# Designing a minibinder for Regulator of ribonuclease activity B

How does a small protein grip a surface crowded with negative charge? On Regulator of ribonuclease activity B, the site spans strands and a neighboring helix, with carboxylates scattered among hydrophobic patches. A binder must cover those patches while compensating the polar groups it shields from water.

Target sequence: MAYEALLEEQREETRLIIEELLEDGSDPDALYTIEHHLSCNNFDSLEKAAVDAFKLGYEVTEPEELELEDGSTVMCVDILSESALKPELIDAQVEQLVNLVGKYNVDYDGWGTYFEDPDAEDEDDGEEIDDEDDDGVRH

Starting binder, 84 residues: QKESRRSILKRLIREGKLPIPKDLLEFYVLYRYVGFQVKSEEEILKKLSEESFLKKLKKILERRLDEETAERIIKKIKKIIENQ

The structures and binding outcomes here are all predictions, with no measured affinities behind them. Each variant mutates the best design so far and is compared with it. Residues belong to the binder unless marked as the target's.

## p.Tyr28Arg+p.Phe36Gln

What happens when two aromatics in helix 2 turn polar? The variant is predicted to bind worse. Arg28 forms a salt bridge with target Asp109 but loses tyrosine's packing against target His37. Gln36 gives up phenylalanine's contact with target Leu21 and only grazes the surface. Either loss could be responsible.

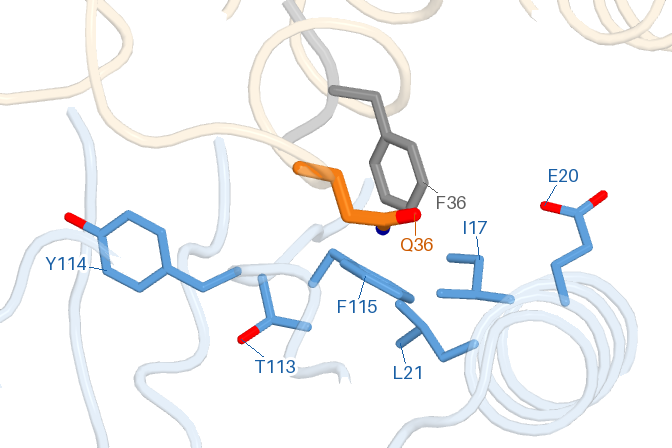
p.Phe36Gln near target Ile17, Leu21 and Thr113, with the old side chain gray, the new one orange and target residues blue. These views use one predicted model apiece and draw its polar contacts as dashes; the text counts only contacts that most of the models share.

## p.Leu24Lys

Can a charge replace this helix 2 leucine? Predicted binding is about the same, so leucine stays. Lysine preserves the packing on target Val74, adding a hydrogen bond to target Ser39 and a salt bridge with target Asp107. The cost of stripping water from those groups may offset the gains.

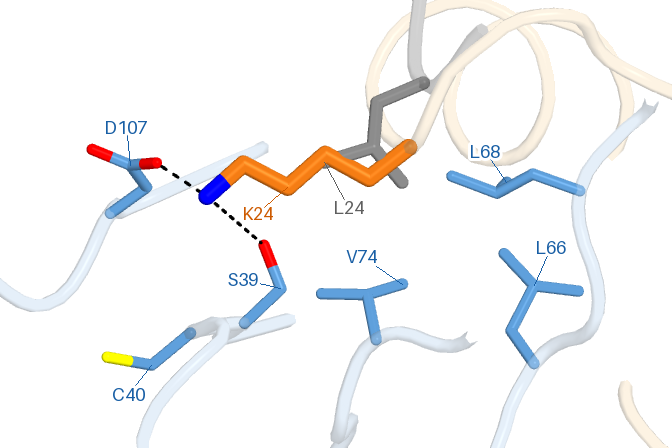
p.Leu24Lys near target Ser39, Val74 and Asp107.

## p.Leu24Phe

How does a ring fare there? It is predicted to destabilize the complex greatly. Leucine rested against target Val74, whereas the phenylalanine variant has no reliable placement. Since lysine fits, this spot may need flexibility.

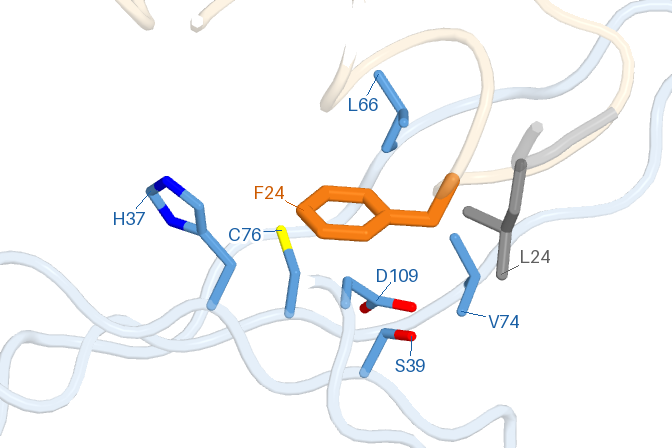
p.Leu24Phe near target Leu66, Val74 and Cys76.

## p.Glu3Asp

Does shortening an acid near the N-terminus matter? The variant is less likely to bind, by the model. Its position on the target becomes uncertain, although Glu3 had no lasting contact to lose. The contacts leave this unexplained.

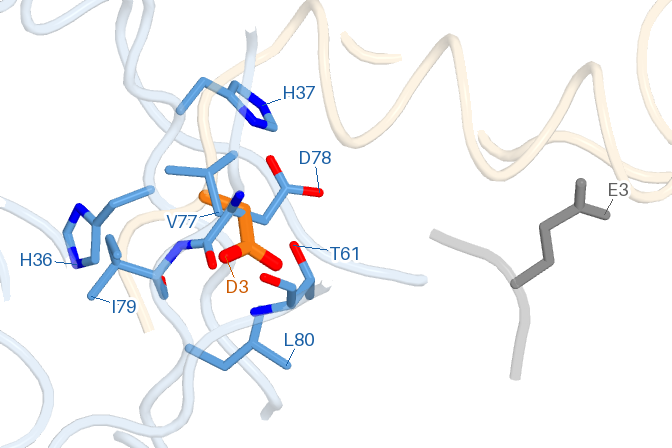
p.Glu3Asp laid onto the earlier design's pose, near target His36, Asp78 and Leu80.

## p.Phe27Met+p.Phe36His

What if both phenylalanines in helix 2 change? The pair is predicted to weaken binding. Met27 still lies against target Leu66, but His36 merely brushes target Leu21, which Phe36 packed against. Reduced hydrophobic contact is a plausible cause, though neither mutation is isolated.

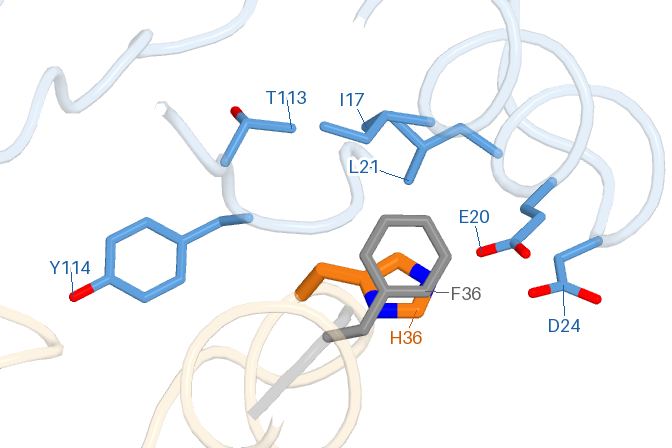
p.Phe36His near target Leu21, Thr113 and Tyr114.

## p.Arg6Tyr+p.Lys22Arg

What comes of removing one arginine and adding another? Predicted binding hardly changes, and neither mutation is kept. In helix 1, Tyr6 loses arginine's salt bridge with target Asp78 and its packing on target Cys76 and Val77. The loop's Arg22 pairs with target Glu69, which lysine only skimmed, perhaps compensating.

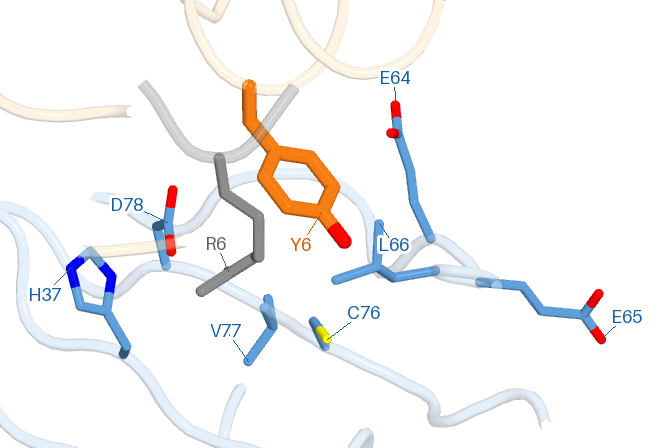
p.Arg6Tyr near target Cys76, Val77 and Asp78.

## p.Glu3Phe

Does a hydrophobic residue at position 3 make a difference? The variant is roughly level by the score and is set aside. Neither side chain holds onto the target, so glutamate's charge seems dispensable.

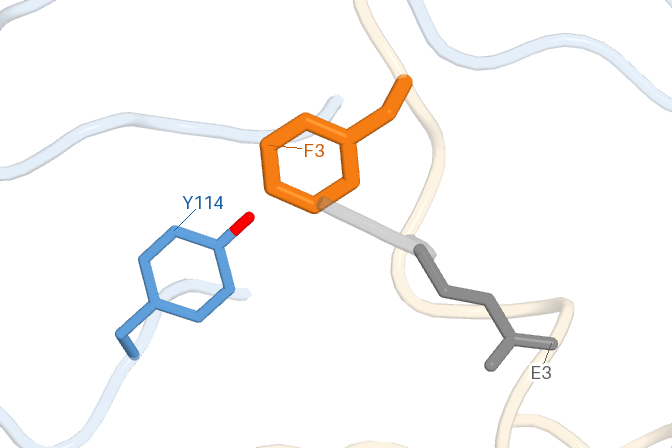
p.Glu3Phe near target Tyr114, with the old binder laid onto the new pose.

## p.Ser4Ala+p.Tyr28Lys+p.Val38Leu

How do lysine at 28 and two loop changes fare? Together they are predicted to bind far worse, and no dependable pose emerges. Of the replaced residues, only Tyr28 had steady contacts, with target His37 and Asp109. That makes its loss the suspect, without clearing the others.

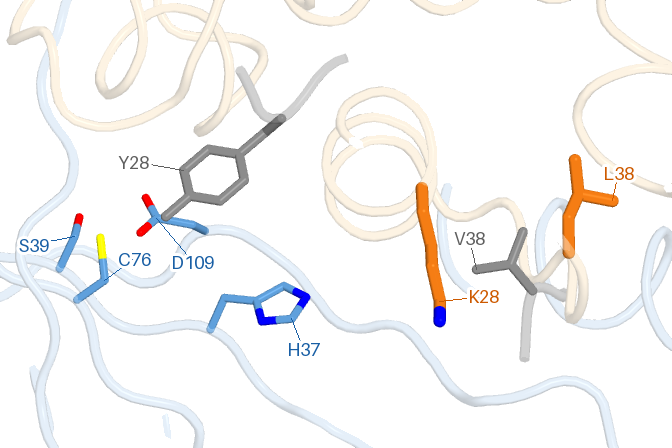
p.Tyr28Lys and p.Val38Leu laid onto the earlier design's pose, with target His37 and Asp109.

## p.Phe27Tyr+p.Tyr28Ala+p.Arg64Lys

What if the tyrosine moves back one position while helix 4 takes a lysine? The variant is inferior by the score. Its placement is uncertain, so new contacts cannot be read. Alanine removes the ring at 28, while the subtler changes could disturb Phe27's contact with target Leu66 and Arg64's salt bridge with target Glu13.

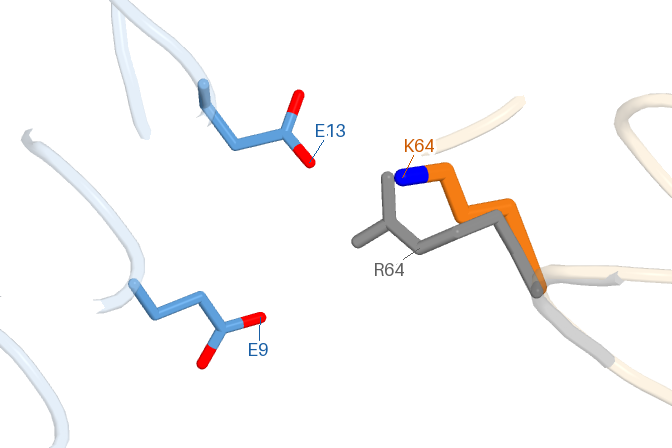
p.Arg64Lys laid onto the earlier design's pose, near target Glu9 and Glu13.

## p.Ile20Ala+p.Tyr28Pro+p.Arg64Tyr

How does the interface respond to alanine, proline and tyrosine here? Binding is predicted to weaken, with no trustworthy pose. Alanine shortens the loop side chain that lay on target Leu68 and Glu69, proline may distort helix 2, and Tyr64 lacks the charge that paired with target Glu13. Any could contribute.

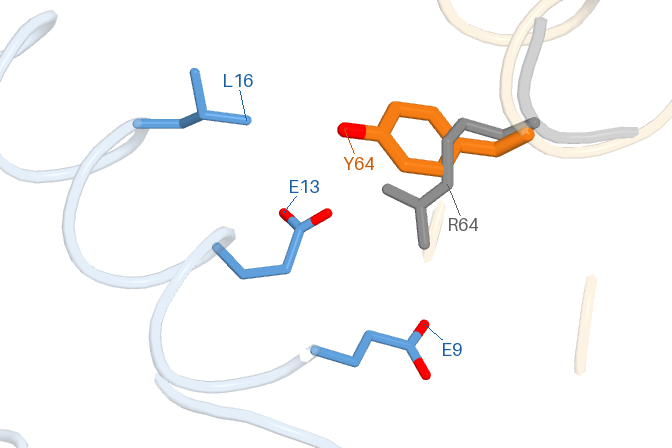
p.Arg64Tyr laid onto the earlier design's pose, near target Glu13 and Leu16.

## p.Arg6Tyr+p.Leu24Lys+p.Phe36Gln

What do these familiar mutations do together? They are predicted to stabilize the complex greatly, and all are carried forward. The binder shifts. Tyr6 trades arginine's salt bridge for packing on target Glu35, His37 and Asp78 and a hydrogen bond to the backbone of target Gly110.

Lys24 keeps leucine's contact with target Val74 while engaging target Ser39, Asp107 and Asp109. Gln36 leaves target Leu21 to hydrogen-bond with the backbone of target Thr113. None of these appeared in an improved variant before, which suggests that they depend on one another in the shifted pose.

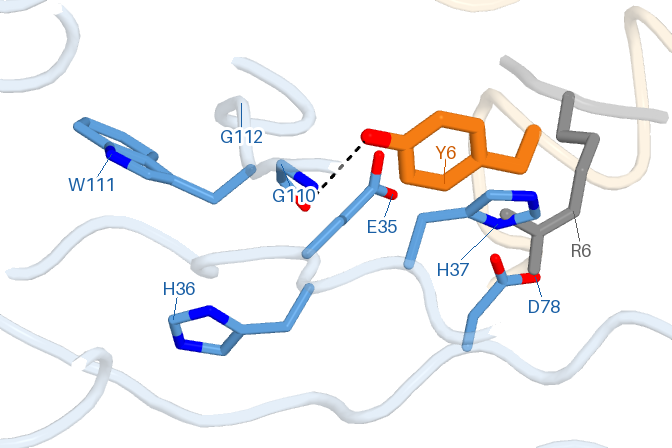
p.Arg6Tyr near target Glu35, His37, Asp78 and Gly110.

## p.Gln1Ser

Can the very first residue matter? The variant is more likely to bind, by the model, and becomes the best design so far. Neither glutamine nor serine steadily touches the target, so contacts offer no explanation.

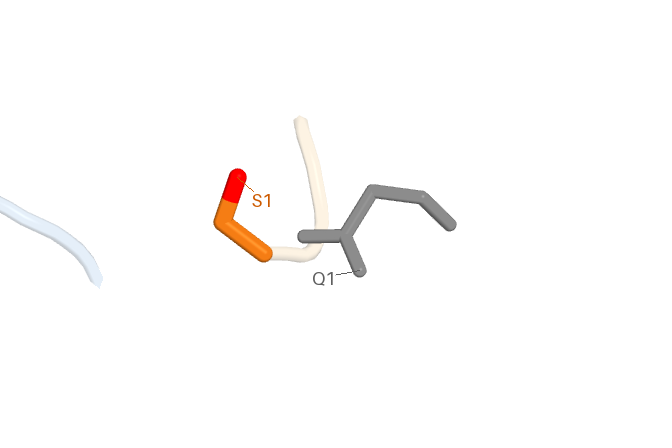
p.Gln1Ser with the old binder laid onto the new pose and no target residue close enough to draw.

## p.Lys10Arg+p.Tyr31Glu

What follows from arginine in helix 1 and glutamate in helix 2? The variant is predicted to bind much worse. Arg10 retains lysine's salt bridge with target Glu64 and adds one with target Asp78. Glu31, however, loses tyrosine's hydrogen bonds to target Glu35, His37 and the Gly112 backbone, along with its packing. An acid facing acids is the likelier culprit, though it is not tested alone.

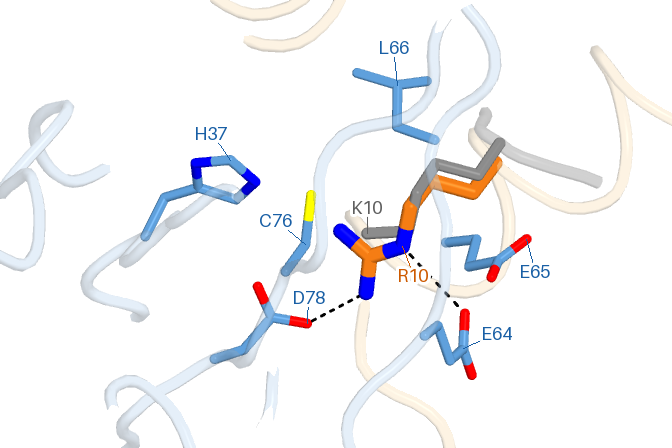
p.Lys10Arg near target His37, Glu64 and Asp78.

## p.Gln37Met+p.Ser40Asn

What about the end of helix 2 and the following loop? This pair is predicted to strengthen binding, and both mutations are kept. By now Gln37 only grazes target Asp24. Met37 makes no steady contact, nor does either residue at 40, so the gain has no evident source at the interface.

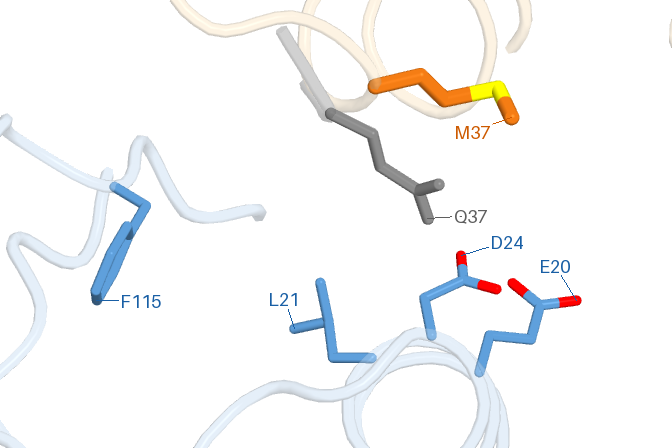
p.Gln37Met near target Leu21, Asp24 and Phe115.

## p.Ser1Tyr+p.Lys2Ser+p.Lys24Tyr

What happens when two lysines and the first serine are replaced? The variant is far inferior by the score and cannot be placed reliably. Lys2 hydrogen-bonded to target Thr33, and Lys24 paired with target Asp107 and Asp109. Tyr24 swaps that charge for a ring, echoing Phe24, although the N-terminal changes may share the blame.

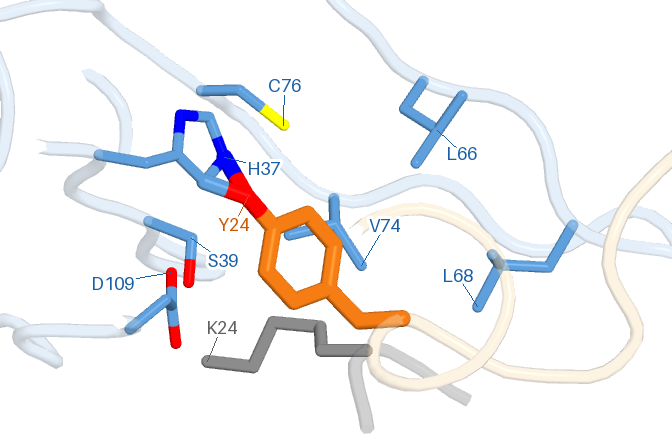
p.Lys24Tyr near target Ser39, Val74 and Asp109.

## p.Ile13Val+p.Tyr28Arg

How does arginine at 28 fare in the shifted pose, alongside a smaller helix 1 residue? The variant is predicted to bind worse. Val13 loses a marginal contact with target Leu66. Arg28 keeps tyrosine's hydrogen bond to the backbone of target Trp111 and adds others to target His37 and Asp109, but no longer packs on that tryptophan. Tyr6 and Phe27 also lose packing, which may outweigh the new bonds.

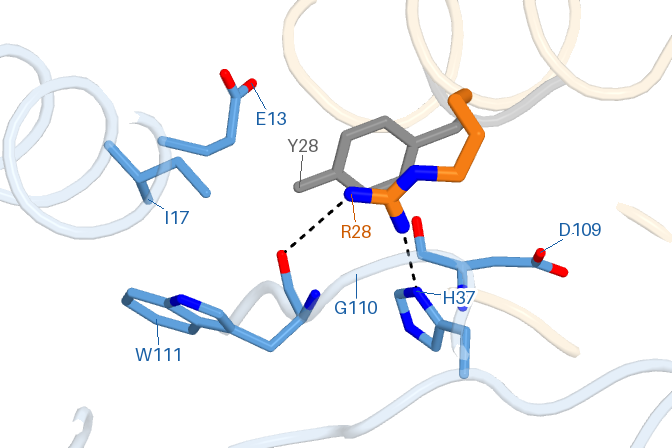
p.Tyr28Arg near target His37, Asp109 and Trp111.

## The resulting design

The best design overall carries p.Gln1Ser+p.Arg6Tyr+p.Leu24Lys+p.Phe36Gln+p.Gln37Met+p.Ser40Asn. It is predicted to bind far better than the start, with a confidently modelled interface.

Final sequence: SKESRYSILKRLIREGKLPIPKDKLEFYVLYRYVGQMVKNEEEILKKLSEESFLKKLKKILERRLDEETAERIIKKIKKIIENQ

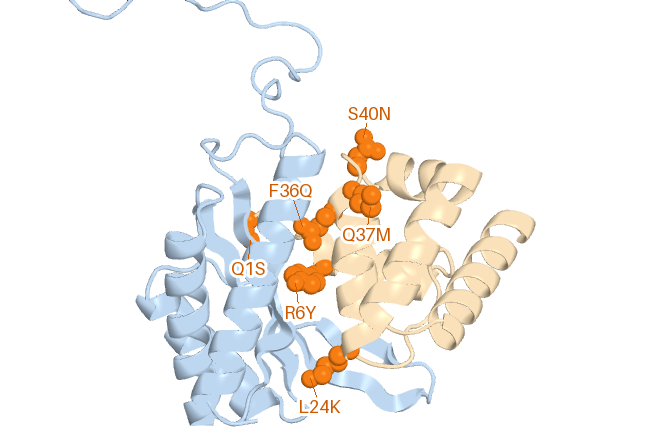
The final complex, with the target pale blue, the binder pale orange and side chains that differ from the start as orange spheres.

## What this target wants

The predictions favor aromatic residues across the strands: Tyr6 on target Glu35, His37 and Asp78, Phe27 on target His37 and Leu66, and Tyr28 and Tyr31 along target Gly110 to Thr113. Tyrosine supplies both a packing surface and a hydrogen-bonding group. Beside them, Ile20 covers target Leu68 and polar Gln36 rests on target Thr113.

Flexible, positive side chains meet the surrounding acids. Lys24 reaches target Asp107 and Asp109, Arg14 target Glu64, Arg32 and Arg64 target Glu13, and Arg72 and Lys76 target Glu69. Extra salt bridges alone promise little, and Tyr6, Lys24 and Gln36 are favored as a set.

The predictions argue against a ring at 24 and aspartate at 3. They also discourage an acid at 31 or any tested replacement of Tyr28, though those changes always came with other mutations.